# Designing a minibinder for a Nonomuraea 2OG-Fe(II) oxygenase

The target is a 2OG-Fe(II) oxygenase from Nonomuraea.

Target sequence: MNDISALLYRGRPQWVTDELLAGLVSESQALRPQAQVGERQFYRRGGDAAAAVAFSAELRGLVEQHVKPAAPTHFCDYLYYDREGDGIDPHVDTEEFPLNVLMMLVHEGEERSSNLVLFPSGGPETATPVPLRPGELVLFRANEIIHARSRLAAGERVHLLTFGFRRAAA

Starting binder: MLIEFDPESLIVFAFLAVVAEAFRSLKEDDPKSEEFRKYIAKMLKAMKEAYKAGDEKRMEEILKEFEEGWERFKKEFPKSLKQ

Structure prediction before any mutation:
């Protein structure tokens, strides 16, 4: 069930098993030392485990339940928010991958207060936090929906995997 | 719980709302739409730089310029828009 109308999907698909999630978490942590420094985040292109999901029939099938036809892109990144104050300010994504799938991998901390925040009508008063548990994912039109990640509290960590999708040619 | 935003953030929101409208409206595989997408990328970079610098006056100028540019594009190239 999607509680937020701006999202095309929110949930944990059956194929995101505990084993698959553990493999992605393990890969993300192994690649963390190679992550590039971004603005209040770190990021690293996904490895073989992430790529297997990105190009899987299961993920494409999920996306196509909502937007058809669709195809994966080569955009597949781990995002690491590891420090107090890490996050990302309100933005929209580029047109190169108008559809974004965002999967929660790790959310640790005494107070797990950082969320994906959507602004469905475009104004700041429409701020809608979207809490996600590890293994859950969302699908949304990231070039049309203003979104952010609220800042981490001290001791909080958030690790995500994001996949870019595009409309496929008819 | 509402998220409080400072005045500079409100300018960014207004700007992003117009960007989102443009992305929803522009046709794919259209030369004029592609030119405007490149312009959007330039304006996004300019706004990010102004916001990081705390230059509210420059941010307001970018917003106004972009709003006017988008309105002009819609008038001049209606066939480049979806609908």
């Amino acid at each position: 069930m999607n509680d937020i109308s701006a999202l095309l999907y929110r949930g944990r698909p059956q194929w995101v098993t505990d084993e698959l999630l553990a493999g992605l978490v393990s890969e993300s942590q192994a690649l963390r030392p190679q992550a590039q420094v971004g603005e209040r985040q770190f990021y690293r292109r996904g490895g073989d485990a992430a790529a297997a999901v990105a190009f899987s029939a299961e993920l494409r099938g999920l996306v196509e339940q909502h937007v058809k036809p669709a195809a994966p892109t080569h955009f597949c990144d781990y995002l690491y928010y590891d420090r107090e104050g890490d996050g990302i300010d309100p933005h929209v994504d580029t047109e190169e991958f108008p559809l974004n799938v965002l999967m929660m991998l790790v959310h640790e901390g005494e107070e797990r207060s950082s969320n994906l925040v959507l602004f469905p009508s475009g104004g700041p008063e429409t701020a809608t936090p979207v809490p996600l548990r590890p293994g859950e994912l969302v699908l949304f039109r990231a070039n049309e929906i203003i979104h952010a990640r609220s800042r981490l509290a001290a001791g909080e960590r958030v690790h995500l995997l994001t996949f870019g999708f595009r409309r496929a040619a008819a | 719980m509402l998220i409080e935003f400072d005045p500079e953030s409100l300018i960014v929101f207004a700007f992003l709302a117009v960007v989102a409208e443009a992305f929803r409206s522009l046709k794919e595989d259209d030369p004029k739409s592609e030119e405007f997408r490149k312009y959007i990328a330039k304006m996004l970079k300019a706004m990010k730089e102004a916001y990081k610098a705390g230059d509210e006056k420059r941010m307001e100028e970018i917003l106004k310029e972009f709003e006017e540019g988008w309105e002009r594009f819609k008038k001049e190239f209606p066939k480049s828009l979806k609908q």

All structures here are computed, so every effect on binding is a prediction rather than a measurement.

## Helix 1 and the target's loops

Against the starting design, L2→F + L16→V is predicted to lose on binding by a wide margin. Binder L16, in helix 1, rests against target P90, H91 and I146. The shorter valine keeps H91 and I146 but trades P90 for V92. Position 2, in the N-terminal loop, makes no lasting contact with either side chain. Lost reach at 16 is a plausible cause, and the starting design remains the current lead.

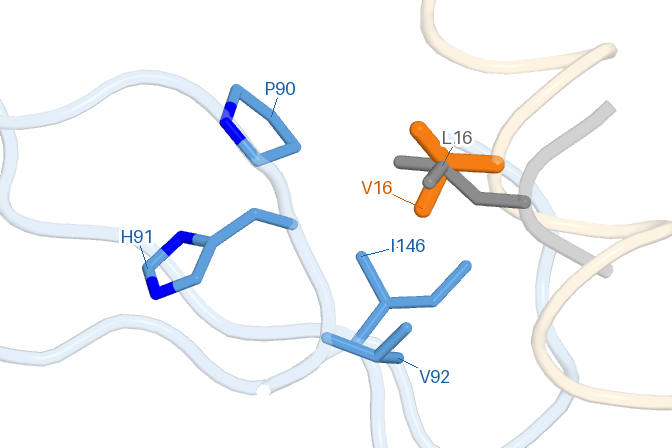
L16→V beside target P90, H91, V92 and I146, with the old side chain gray, the new one orange and target residues blue. Only one of the repeated predictions is pictured each time, with dashes for its possible hydrogen bonds; the discussion ignores those that don't recur across predictions.

L10→V + K48→I gives a worse predicted binder. L10 in helix 1 touches target P124, which valine no longer reaches. Isoleucine at 48, in helix 2, gives up a salt bridge to target E39, although binder K52 forms one instead. That compensation suggests the shortened side chain at 10 may be the greater cost.

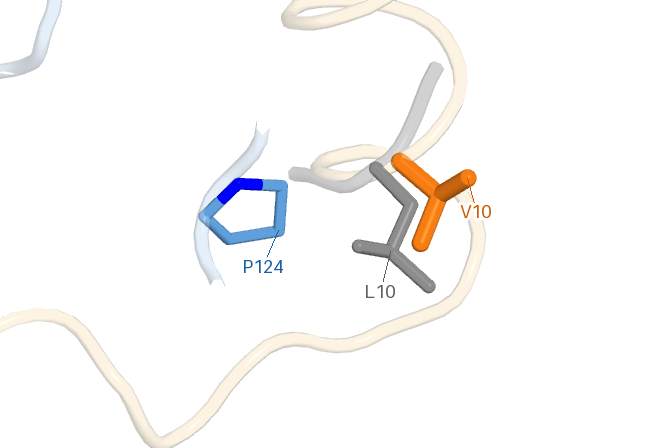
L10→V beside target P124.

The F13→H + R37→N variant shows greatly reduced binding in the model. F13 in helix 1 lies on a nonpolar patch formed by target P90, F119, G123, P124 and I146. Histidine gains a hydrogen bond to the G122 backbone but leaves I146. In helix 2, asparagine still touches target E95 without arginine's salt bridge, and binder R24 also loses its hydrogen bond to the target E144 backbone. One new polar bond apparently cannot repay these losses.

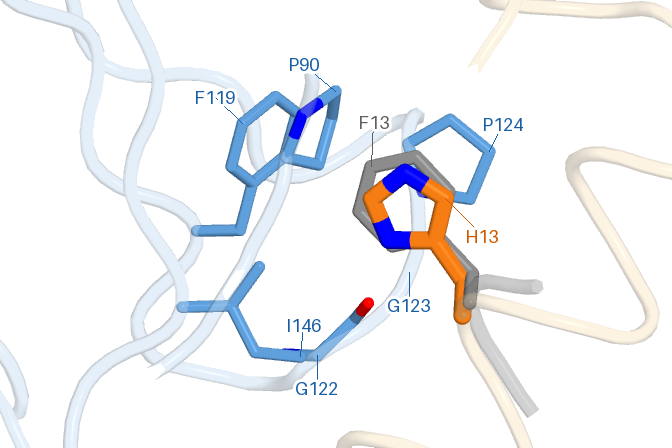
F13→H among target P90, F119, G122, G123, P124 and I146.

Under L10→F + R24→Q, predicted affinity falls steeply. The model cannot place this binder reliably, so its new contacts are unknown. Phenylalanine may be too bulky beside target P124, or glutamine too short to reproduce the hold of R24, in helix 1, on target E144.

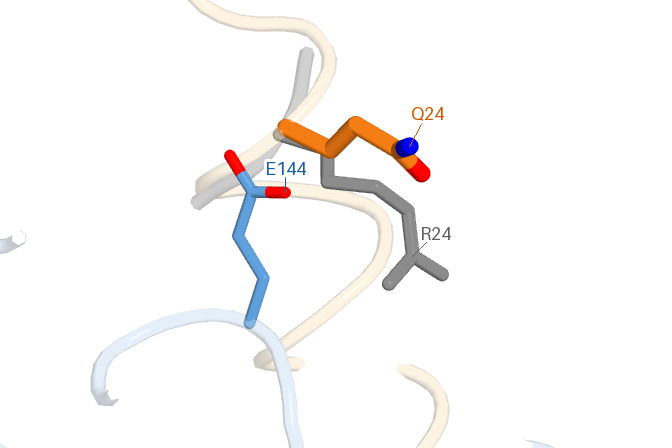
R24→Q near target E144.

Given F13→W + R24→H, the model expects much diminished binding. Again, no dependable bound arrangement emerges. Tryptophan could crowd the patch around target F119, while histidine lacks arginine's reach and steady positive charge near E144. The pair cannot separate these explanations.

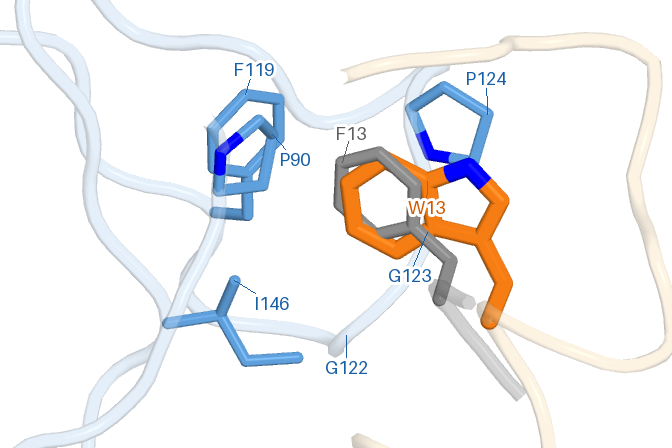
F13→W among target P90, F119, G122, G123, P124 and I146.

## The edge near target E95 and N143

The predicted effect of F5→S + F23→W is strongly unfavorable for binding. In the current lead, F5 in the N-terminal loop touches target P124, and F23 in helix 1 lies against target E95 and N143. The variant's placement is uncertain, but it removes a nonpolar contact at one site and puts a larger ring beside polar residues at the other. Either could hurt.

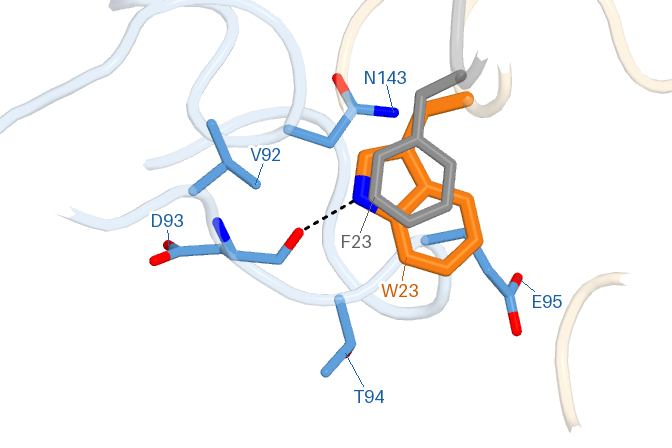
F23→W near target V92, D93, T94, E95 and N143.

Against the current lead, F23→I + R37→D likely loses heavily on predicted binding. The model finds no convincing way to dock it. Aspartate replaces the partner of target E95 with a like charge, so repulsion is a reasonable inference. The contribution of isoleucine at 23 remains unknown.

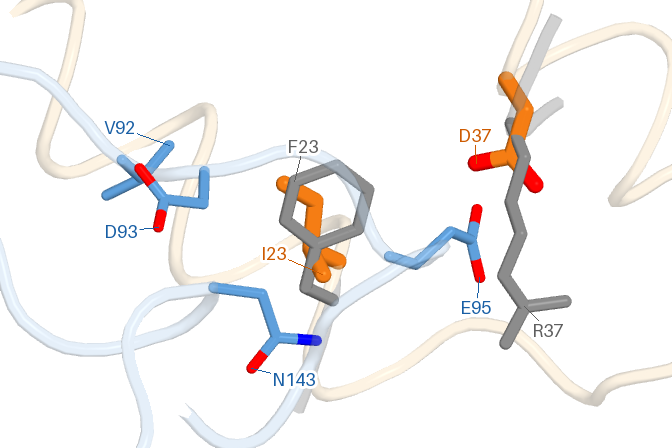
F23→I + R37→D near target V92, D93, E95 and N143.

F23→N + A41→K yields a better predicted binder. Asparagine gives up the ring's contact with target E95, stays against N143 and forms a hydrogen bond to its backbone. Position 41, in helix 2, has no persistent contact before or after. A small amide plausibly suits this polar edge better than a ring does, though lysine may contribute indirectly. Both substitutions pass into the new lead.

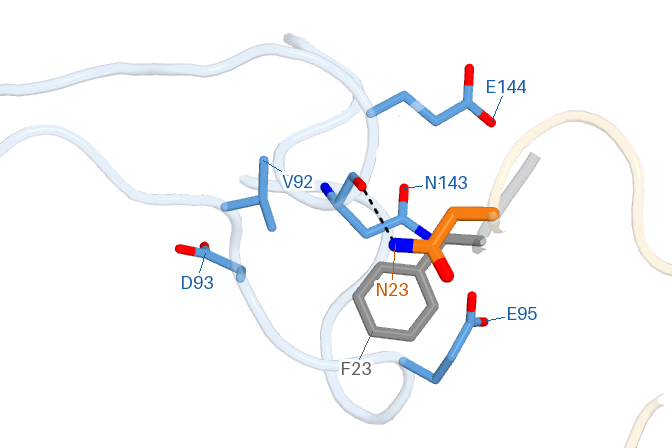
F23→N near target V92, D93, E95, N143 and E144.

## The N-terminal loop and the nonpolar patch

The F5→G + F13→L variant shows sharply reduced predicted binding. Its position on the target is unresolved. Both original rings touch target P124, so the pair withdraws nonpolar surface from a shared site, and glycine may also loosen the binder's loop. Neither substitution can be blamed alone.

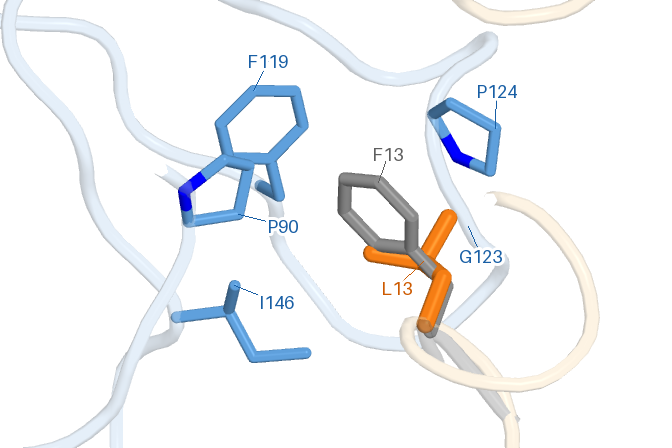
F13→L laid onto the earlier design's pose, with target P90, F119, G123, P124 and I146.

Under L10→M + L16→K, modeled affinity drops a long way. Methionine preserves the contact with target P124. Lysine, however, only grazes P90, H91 and I146, and binder A20 loses touch with target E144. The likelier problem is a charge at 16, where leucine offers a snug nonpolar surface.

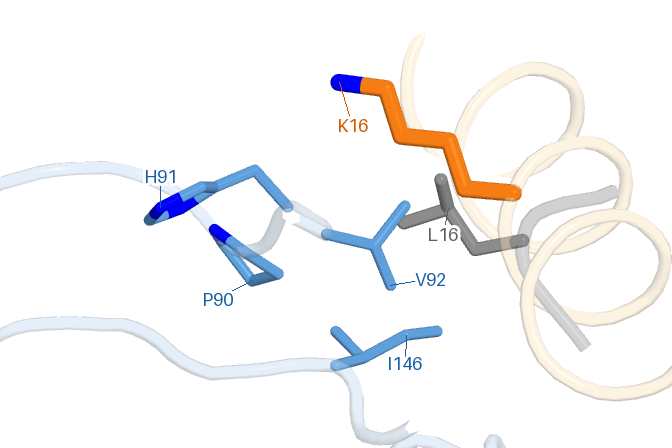
L16→K beside target P90, H91, V92 and I146.

Given A17→E + E28→D, the model expects essentially unaltered binding. A17 in helix 1 only brushes target I146, whereas glutamate reaches G122 and hydrogen-bonds to the G123 backbone. Either acid at loop position 28 makes marginal contact with target R167. The cost of stripping water from glutamate may cancel its new bond. Neither substitution is kept.

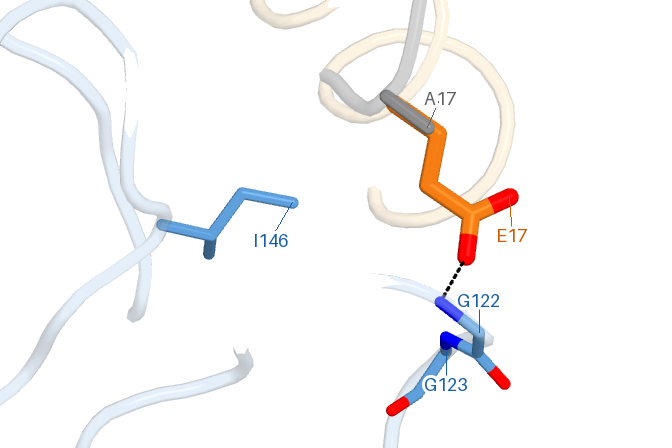
A17→E near target G122, G123 and I146.

The computed effect of M1→S + F13→L is about neutral for binding. Serine drops the terminal methionine's contacts with target V117 and S150. Leucine retains P90, F119 and P124 while letting go of G123 and I146. Position 13 can therefore do without a ring, which suggests that the earlier F5→G + F13→L loss depended on removing F5. The current lead is unchanged.

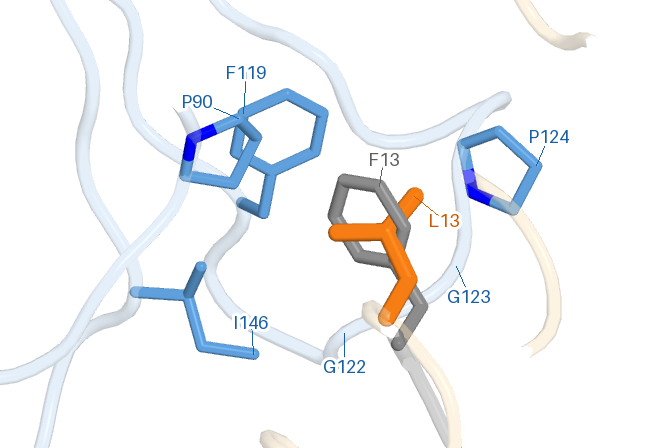
F13→L among target P90, F119, G122, G123, P124 and I146.

Against the current lead, I3→W + F13→L is predicted to win on binding. Binder I3, in the N-terminal loop, touches only target F119. Tryptophan spreads across P90, V117, F119, A148, R149 and S150. The binder shifts, bringing its F5 against P90 and F119, while L13 leaves P90 and covers F119, G122, G123, P124 and I146.

Since leucine brought no gain alongside M1→S, the broad tryptophan ring probably drives the improvement, although the smaller residue at 13 may allow the shift. Both substitutions are carried forward.

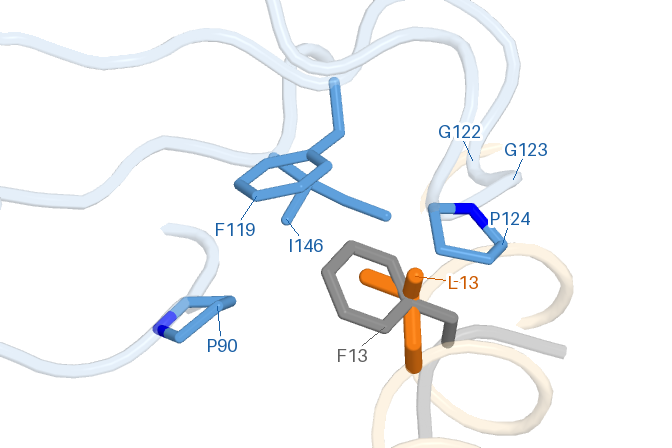
F13→L with target P90, F119, G122, G123, P124 and I146.

L16→D + A20→V makes a far worse binder in the prediction. No trustworthy complex is obtained. Aspartate brings a charge to the site against target P90, H91 and I146, as lysine did with the opposite sign. Valine could also crowd target E144, which the small A20 in helix 1 already touches.

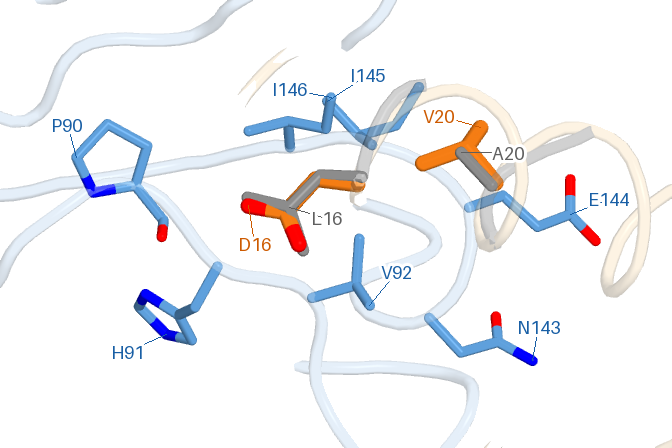
L16→D + A20→V laid onto the earlier design's pose, near target P90, H91, V92, N143, E144 and I146.

The F5→N + R24→M variant shows reduced binding in the model. Asparagine keeps target P124 but loses the ring's contacts with P90 and F119, and binder L13 trades I146 for P90. Methionine still lies against target E144, without the backbone hydrogen bond or a positive charge. Both thinner nonpolar coverage and weaker attraction to E144 could contribute.

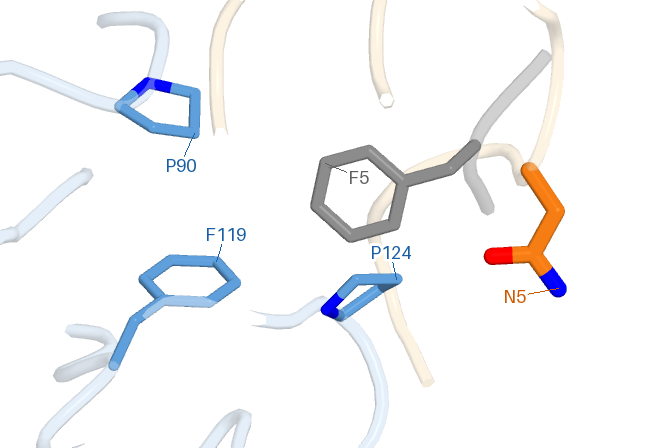
F5→N beside target P90, F119 and P124.

## The charged rim

Under P7→E + E34→R, predicted affinity rises. Binder E34, in helix 2, sits close to target E95, another negative charge. Arginine removes that pairing without making a stable contact of its own, so relief of repulsion is the likely benefit. Position 7, in helix 1, stays clear of the target, and the contacts do not reveal its role. Both substitutions join the current lead.

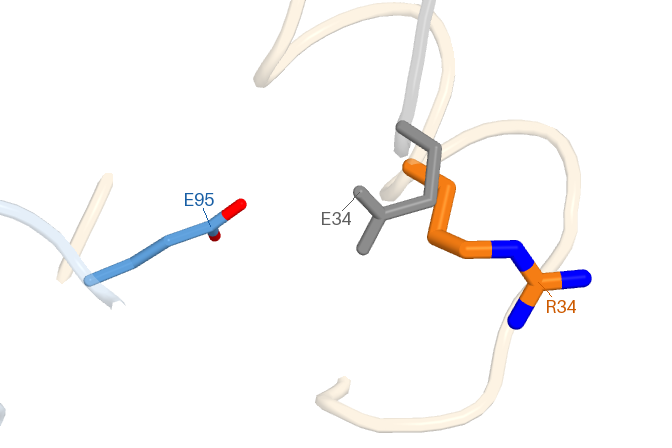
E34→R near target E95.

Given R24→K + E28→D, binding is expected to stay about the same. Lysine remains against target E144 but loses the backbone hydrogen bond. E28 now has a salt bridge to target R167, which aspartate preserves. The bond at 24 thus seems dispensable when a long, positive side chain remains. The current lead keeps R24 and E28.

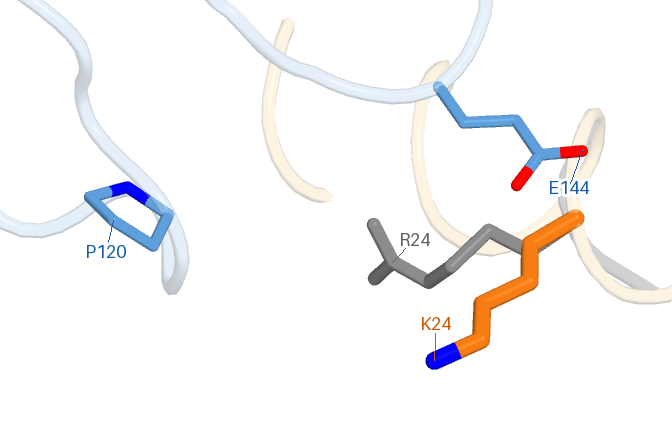
R24→K near target P120 and E144.

For E28→T + R37→G, the predicted effect on binding is strongly unfavorable. The model cannot settle on a bound position. The pair removes the binder's partners for both target R167 and target E95, and glycine may also weaken helix 2. Their separate costs are unknown, and neither substitution is retained.

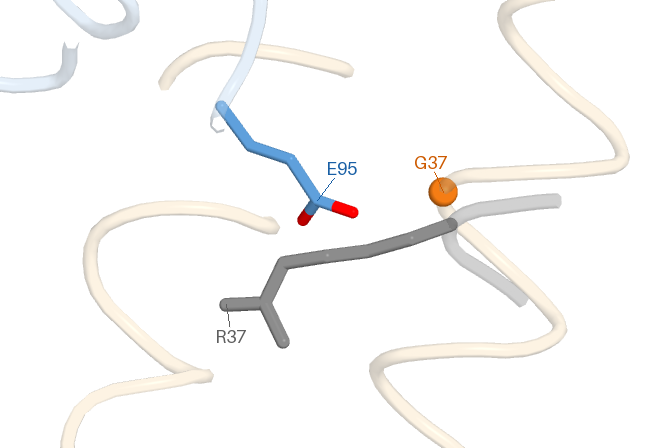
R37→G laid onto the earlier design's pose, near target E95.

## What this target wants from a binder

The best design overall carries I3→W + P7→E + F13→L + F23→N + E34→R + A41→K. It has a confidently modeled interface and is predicted to bind far better than the starting design.

Final binder: MLWEFDEESLIVLAFLAVVAEANRSLKEDDPKSREFRKYIKKMLKAMKEAYKAGDEKRMEEILKEFEEGWERFKKEFPKSLKQ

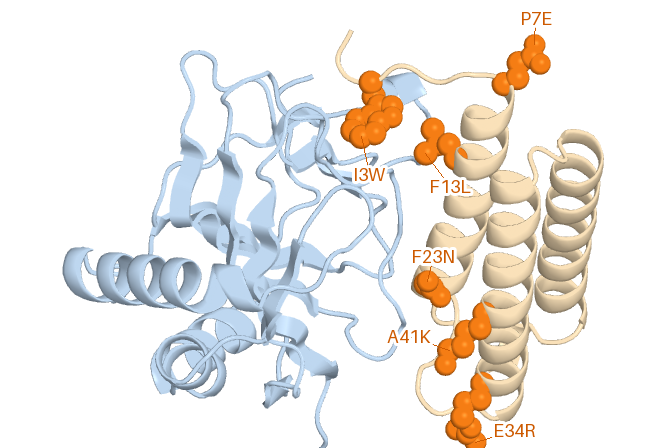
The whole final complex, with the target pale blue, the binder pale orange and side chains that differ from the start as orange spheres.

The predictions favor broad nonpolar coverage around target P90, F119, P124 and I146. Binder W3 and F5 supply large rings, while leucines at 10, 13 and 16 provide the contact from helix 1. Binder L2 extends the final interface to target V117, A127, T128 and P129. Position 13 accommodates phenylalanine or leucine.

At the polar rim, the predictions favor complementary groups: asparagine at binder position 23 for the target N143 backbone, a small alanine at 20 and arginine or lysine at 24 beside E144, an acid at 28 for R167, and arginine at 37 for E95.

They argue against charge at binder position 16, shortening the leucines at 10 or 16, removing the ring at 5, replacing R37, and placing acids near target E95. An added hydrogen bond does not by itself ensure a predicted gain. Because every variant pairs two substitutions, these preferences for individual positions remain inferences.